Researcher: This site on a CENP-V/GFA domain-containing protein from Ascomycota mixes charged loops, exposed backbone and a tryptophan. How does a nanobody satisfy polar and greasy surfaces so close together?

The target is: MRTGYCEVPHTDRGNHSVAGIVTDEFLDFSASRGNDLRQAGLTNGCKWCLCVSRWKEAFDARTGDADPKVPKVVLRATNESALKGVPIDALTKFAVDAEAPNATSSS

The starting nanobody is: DVQLQESGGGLVQAGGSLRLSCAASGSIDDFFAGGWWRQAPGKEREFVARIIYDGTTHLADSVKGRFTISIDSAENTLALQMNRLKPEDTAVYYCFAIDDGNYWGQGTQVTVSS

Here is the predicted structure of the unmutated complex.
Amino acid sequence: MRTGYCEVPHTDRGNHSVAGIVTDEFLDFSASRGNDLRQAGLTNGCKWCLCVSRWKEAFDARTGDADPKVPKVVLRATNESALKGVPIDALTKFAVDAEAPNATSSS
Amino acid sequence: DVQLQESGGGLVQAGGSLRLSCAASGSIDDFFAGGWWRQAPGKEREFVARIIYDGTTHLADSVKGRFTISIDSAENTLALQMNRLKPEDTAVYYCFAIDDGNYWGQGTQVTVSS
Repeated sequence: MRTGYCEVPHTDRGNHSVAGIVTDEFLDFSASRGNDLRQAGLTNGCKWCLCVSRWKEAFDARTGDADPKVPKVVLRATNESALKGVPIDALTKFAVDAEAPNATSSS
Repeated sequence: DVQLQESGGGLVQAGGSLRLSCAASGSIDDFFAGGWWRQAPGKEREFVARIIYDGTTHLADSVKGRFTISIDSAENTLALQMNRLKPEDTAVYYCFAIDDGNYWGQGTQVTVSS
């Protein structure tokens, strides 16, 4: 990502809106679901704009909040389009930056 | 349905250059990402390069500084410029593209003689 933000251009049918940090467990799981991101050259720890539906598949399949299959989320780089597929609470649960200004603003 | 077709492979002497192209049946600008893998005889496939929709590129260490990946919107192709080729670069090169699924080409042979 050049800007560090998932911009989600209008032609993005996959809604690659979730700024995630992939793990080997996610890469294996998502590949088993037909989304093999190792084919794009991703390895454990790579940042990627994930399809919201693919992130949700891992989230829904989690065995607990520490399950490494669910990619950590960078909220400030995640496009609002992700909220079409998952609630903000789900993203925040796995966020590395849960104190994003919008989340703590009281004005 | 997306189809990808590579071209530009062939035989070249070490130190030479080749430019591979990957043509897409749809608009190349509609993909989130595209790139190249290669497979030498008896070896596993090796990642070579990718480019994403915003122009950000990533190249494997083995080709960094020698290979360049680009999108040519006017020709509707994904290109791999390969300079200072070595015999170790000999392989079948496969184009890939990503949107909401993964797509692969059929491969093009590159042979680098010493």

Modeller: All structures and binding changes here come from computation, not measurement. Numbering is sequential along each chain. Initially, binder Phe32, Ala33, Arg50 and Ile52 gather around target Trp48, while framework and CDR3 residues cover the target's helical Gln39 and Ala40.

Researcher: What does Asp99 to Gly in CDR3 do?

Modeller: Computed binding is essentially unchanged, so Asp99 stays. Glycine gives up a salt bridge to target Arg13 and a backbone hydrogen bond to target His16, suggesting these add little here.

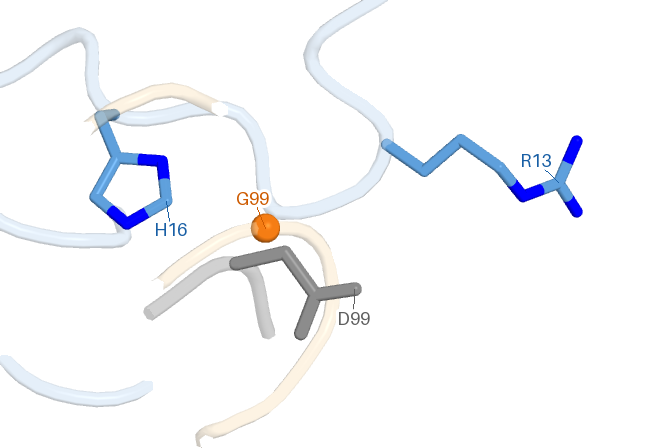
Asp99 to Gly, with the old side chain gray, the new orange, and target Arg13 and His16 blue. In every panel, a dashed line is a polar contact in that particular model; the discussion ignores those that don't recur across predictions.

Researcher: And Gly101 to Arg, also in CDR3?

Modeller: It brings a predicted gain and is kept. Glycine has no stable contact, and arginine only brushes target Gly34 and Arg54, so the contacts leave the gain unexplained.

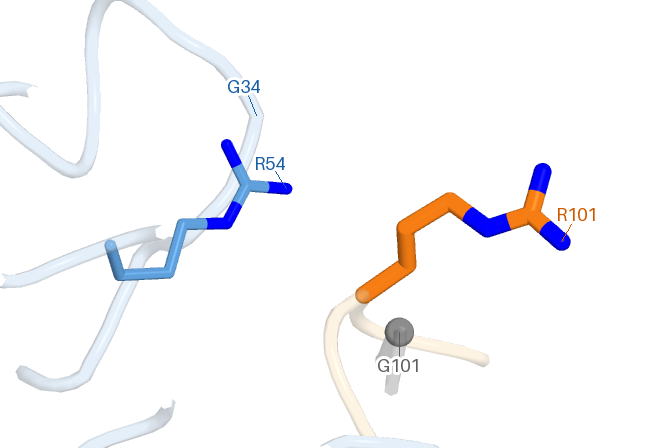
Gly101 to Arg beside target Gly34 and Arg54.

Researcher: What about Thr56 to Ile in CDR2 with Tyr103 to Arg in CDR3?

Modeller: Computed binding goes down, and both are dropped. Thr56 rests against target Met1, while Tyr103 has no regular partner. The candidate cannot be placed reliably, leaving the cause open.

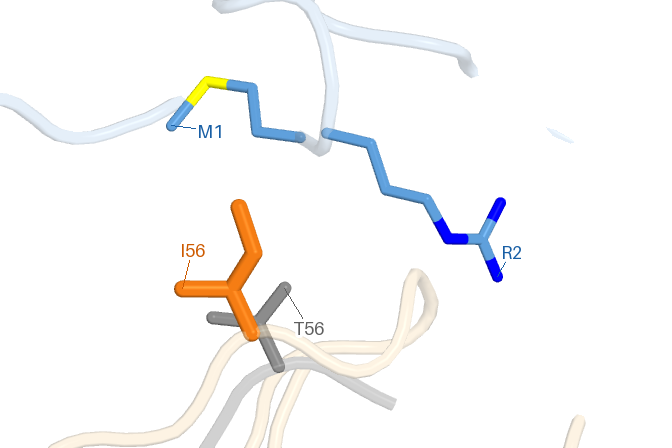
Thr56 to Ile near target Met1 and Arg2.

Researcher: Asp30 to Glu in CDR1, together with Ile52 to Tyr in CDR2?

Modeller: This pair is predicted to boost binding, giving the best design so far. Aspartate merely grazes target Thr11, whereas the longer glutamate reaches a salt bridge with target Arg13. Tyrosine keeps isoleucine's contact with target Trp48 and adds a hydrogen bond to the target's Ala40 backbone. Either could outweigh the packing lost at binder Ala33 and Phe47.

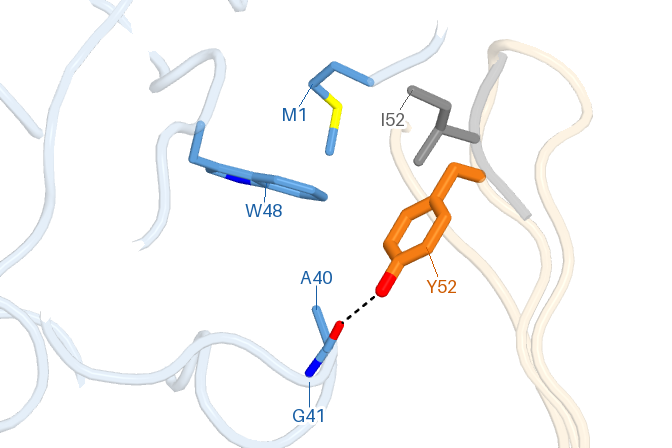
Ile52 to Tyr near target Ala40 and Trp48.

Researcher: How does Asp54 to Phe in CDR2 fare?

Modeller: It is a large predicted loss. Asp54 hydrogen-bonds with target Arg2 through both backbone and side chain, and phenylalanine's ring cannot supply the side-chain bond. That may explain why no dependable arrangement emerges.

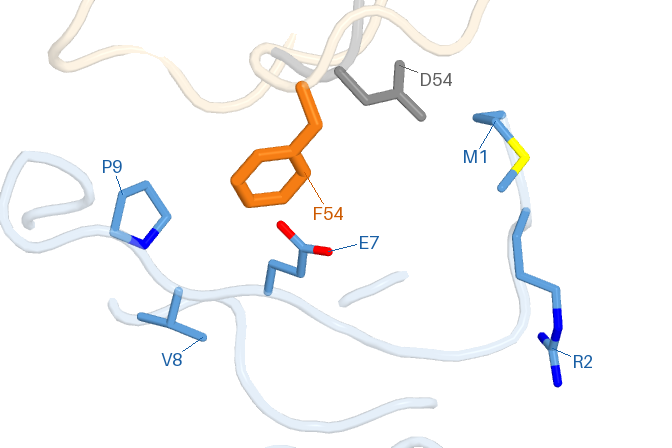
Asp54 to Phe near target Arg2, Glu7 and Pro9.

Researcher: And Asp54 to Gln, with Asp29 to Ser in CDR1?

Modeller: Computed binding falls sharply. Asp29 only skims target Thr11, so disturbed bonding to target Arg2 seems likelier, but the replacements come together and their geometry is uncertain.

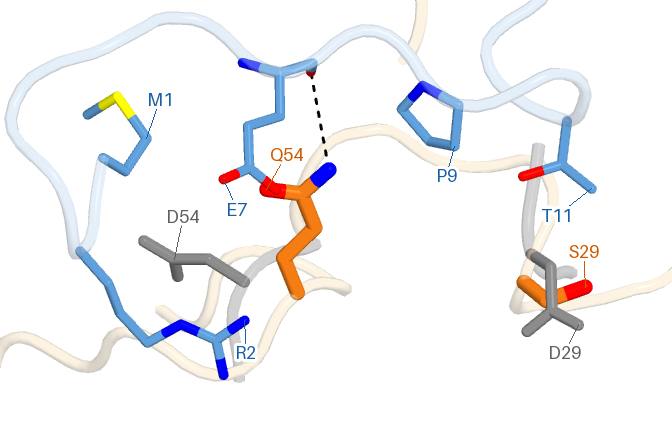
Asp54 to Gln and Asp29 to Ser, with target Arg2 and Thr11.

Researcher: Asp54 to Pro, with Asp100 to Thr in CDR3?

Modeller: This candidate is predicted to bind far more weakly, so both aspartates remain. Proline lacks a backbone NH and a polar side chain for target Arg2. Asp100's backbone bond to target Arg54 might also suffer, though the modelled complex is too uncertain to tell.

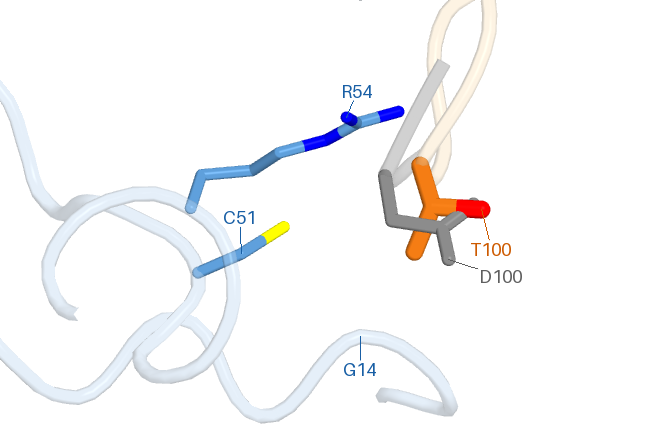
Asp100 to Thr near target Gly14, Cys51 and Arg54.

Researcher: What of Tyr53 to Arg in CDR2 plus Phe96 to Ile in CDR3?

Modeller: They are expected to enhance affinity, and both carry forward. Arginine preserves tyrosine's hydrogen bond to the target's Glu7 backbone, lies against target Pro9 and forms a salt bridge with target Asp12. Isoleucine settles against target Gln39, which phenylalanine scarcely reaches. Charge pairing and closer fit may both contribute.

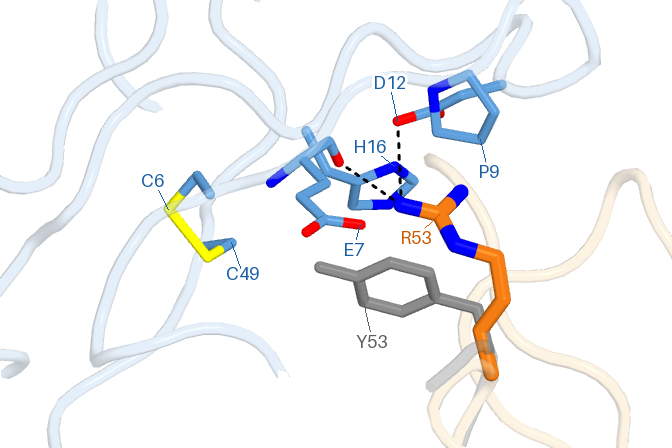
Tyr53 to Arg with target Glu7, Pro9 and Asp12.

Researcher: Then Ile96 to Glu?

Modeller: A steep predicted loss keeps isoleucine in place. The candidate has no trustworthy placement, but burying a charge where isoleucine meets target Gln39 is probably costly.

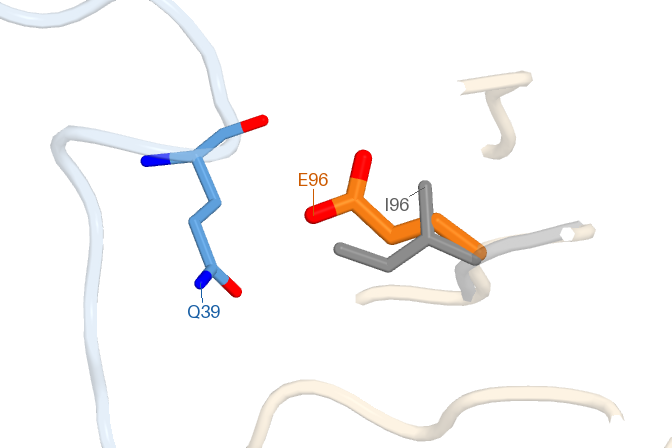
Ile96 to Glu, overlaid on the earlier design's pose beside target Gln39.

Researcher: Arg53 to Trp, with Ile98 to Tyr in CDR3?

Modeller: The pair is predicted to diminish binding greatly. Tryptophan still meets target Pro9 but loses the bonds to target Glu7 and Asp12. Tyrosine forfeits isoleucine's packing against target Gln39 and Ala40, perhaps through its bulk. Either could be responsible.

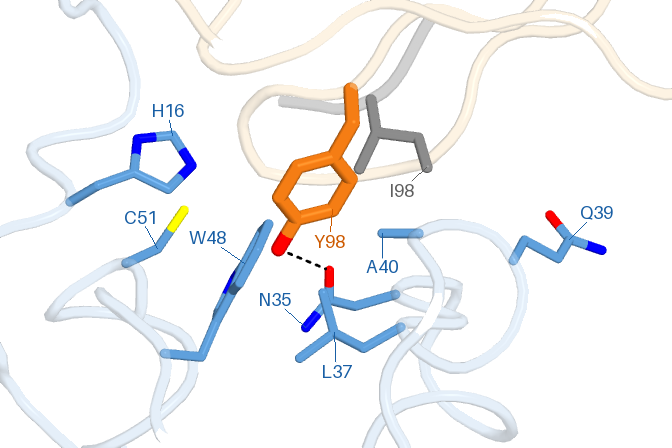
Ile98 to Tyr near target Gln39, Ala40 and Trp48.

Researcher: What happens with Asp99 to Val?

Modeller: Computed binding drops a long way, although valine keeps the backbone bond to target His16 and removes a negative charge near target Asp12. Binder Tyr52 and Asp100 lose hydrogen bonds while others form. Since glycine is tolerated in the starting design, valine's branching may be the trouble.

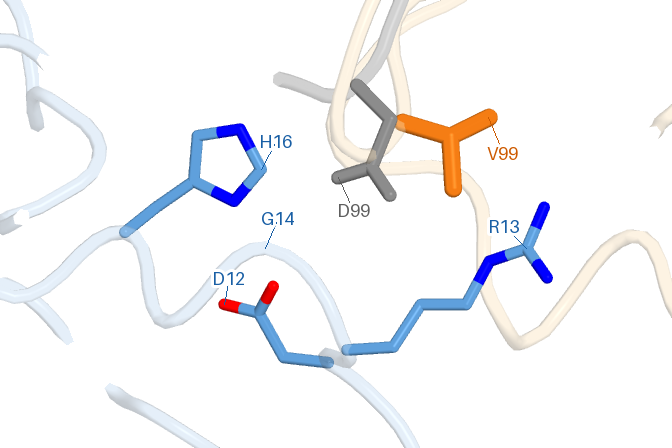
Asp99 to Val near target Asp12 and His16.

Researcher: Asn102 to Pro, further along CDR3?

Modeller: That is expected to reduce affinity. Asparagine hydrogen-bonds to the target's Gly34 and Asp36 backbones and its Gln39. Proline only leans against target Asn35 and Gln39, apparently a poor exchange for that network.

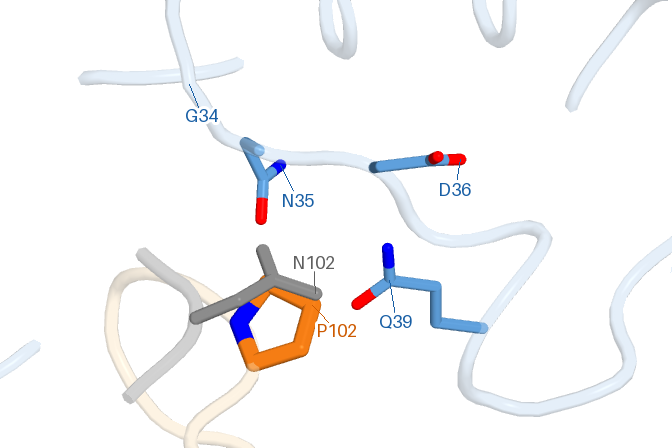
Asn102 to Pro with target Gly34, Asn35, Asp36 and Gln39.

Researcher: And returning Glu30 to Asp?

Modeller: The result is a predicted loss. The charge is the same, but the salt bridge to target Arg13 disappears, suggesting that glutamate's extra reach matters.

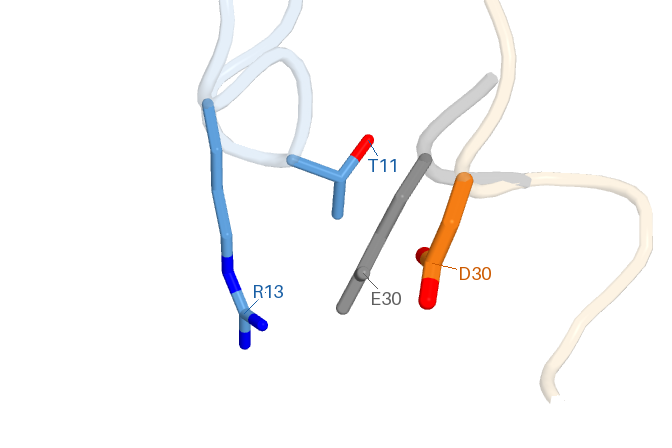
Glu30 to Asp near target Thr11 and Arg13.

Researcher: Arg50 to Ile in CDR2?

Modeller: Predicted binding is much weaker. Arg50 lies against target Ala40 and hydrogen-bonds to its backbone. Isoleucine's shorter, nonpolar side chain cannot make that bond, a plausible cause, though its position is unresolved.

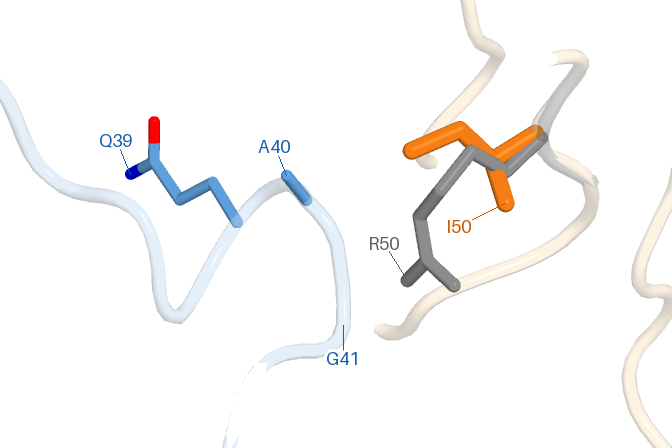
Arg50 to Ile, overlaid on the earlier design's pose near target Gln39, Ala40 and Gly41.

Researcher: How about Asp29 to Asn with Arg101 to Asp?

Modeller: Computed binding goes down steeply, despite removing a positive charge near target Arg54. Neither new residue holds a contact, and binder Tyr52, Asp99 and Asp100 lose hydrogen bonds, hinting at a wider rearrangement.

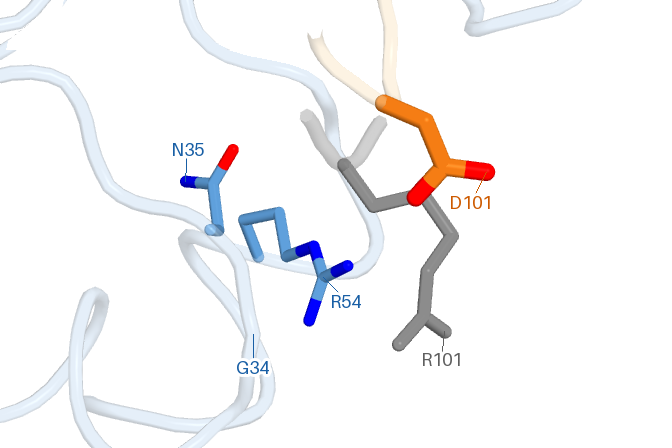
Arg101 to Asp near target Gly34, Asn35 and Arg54.

Researcher: Arg53 to Tyr with Asp100 to Glu?

Modeller: They give a large predicted loss. Tyrosine cannot form the salt bridge to target Asp12, and glutamate might disturb the backbone bond to target Arg54. Without a reliable structure, both remain guesses.

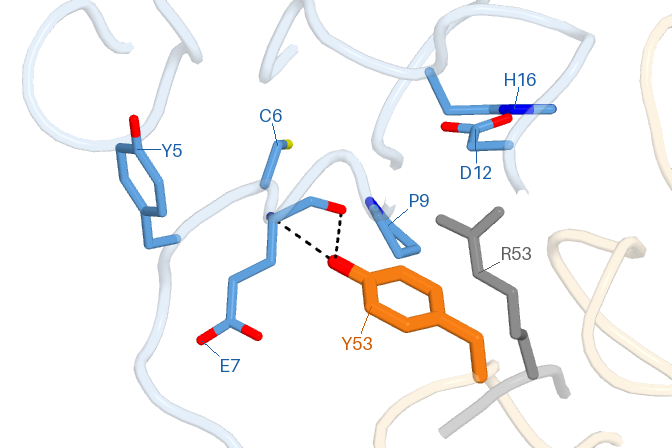
Arg53 to Tyr near target Glu7, Pro9 and Asp12.

Researcher: Arg53 to Thr alone?

Modeller: It is predicted to bind more weakly. Threonine retains none of arginine's contacts with target Glu7, Pro9 and Asp12, suggesting this position needs length and positive charge.

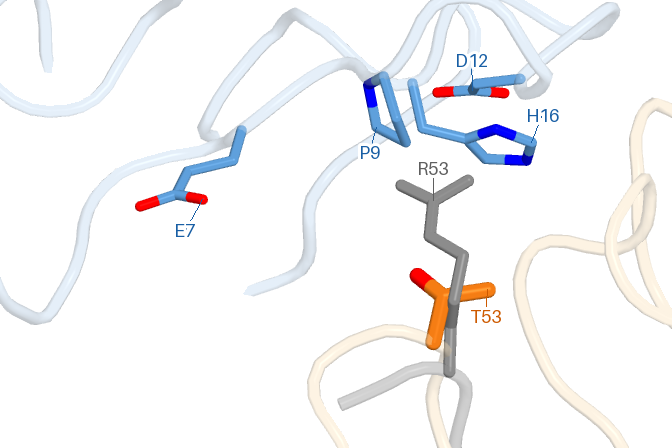
Arg53 to Thr with target Glu7, Pro9 and Asp12.

Researcher: What does Tyr52 to Phe do?

Modeller: It is expected to reduce affinity greatly. The ring still meets target Trp48 and now touches target Arg2, but the bond to the target's Ala40 backbone is gone, implicating the missing hydroxyl. Binder Arg53 also loses its bond to target Glu7. The best design so far remains the one that introduces Arg53 and Ile96.

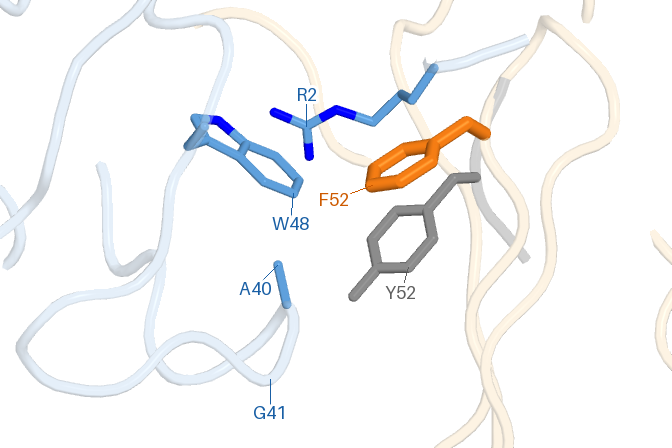
Tyr52 to Phe near target Arg2, Ala40 and Trp48.

Researcher: And Ala33 to Val in CDR1?

Modeller: This candidate is predicted to bind far more tightly, and valine stays. By now alanine has no lasting contact, whereas valine reaches target Ala40 and Trp48, probably filling a hydrophobic gap.

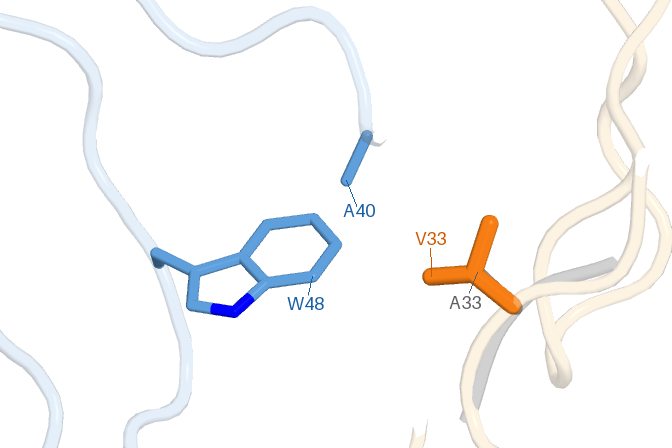
Ala33 to Val with target Ala40 and Trp48.

Researcher: Which design is best overall?

Modeller: The one carrying Glu30, Val33, Tyr52, Arg53, Ile96 and Arg101, with a confidently modelled interface and a large predicted gain over the start.

Its sequence is: DVQLQESGGGLVQAGGSLRLSCAASGSIDEFFVGGWWRQAPGKEREFVARIYRDGTTHLADSVKGRFTISIDSAENTLALQMNRLKPEDTAVYYCIAIDDRNYWGQGTQVTVSS

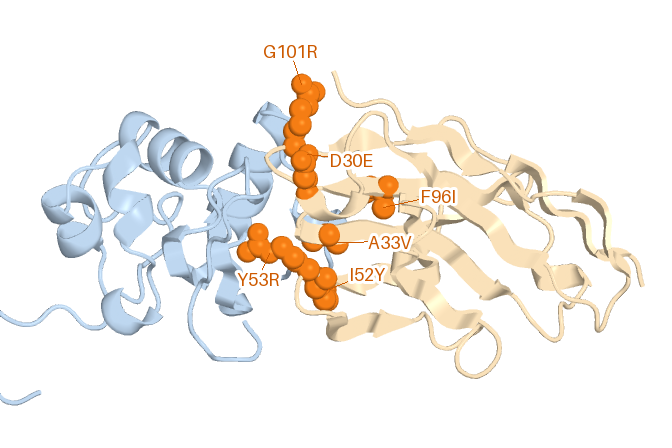
The final complex, with the target pale blue, the binder pale orange and side chains differing from the start as orange spheres.

Researcher: So what does this target want from a binder?

Modeller: The predictions favor a snug core, with binder Phe32, Val33 and Tyr52 on target Trp48, and binder Trp37, Ile96, Ile98 and Trp104 around target Gln39. They favor side chains that hydrogen-bond to the target's backbone, as Arg50, Tyr52 and Asn102 do. Around that core, they reward opposite charges within reach: binder Glu30, Arg53 and Asp54 for target Arg13, Asp12 and Arg2, respectively. Binder Arg101 is preferred too, for unclear reasons.

In the binder, the predictions argue against shortening Glu30 or Arg53, removing the polar groups of Arg50, Tyr52 or Asp54, and placing glutamate at 96, valine at 99 or proline at 102.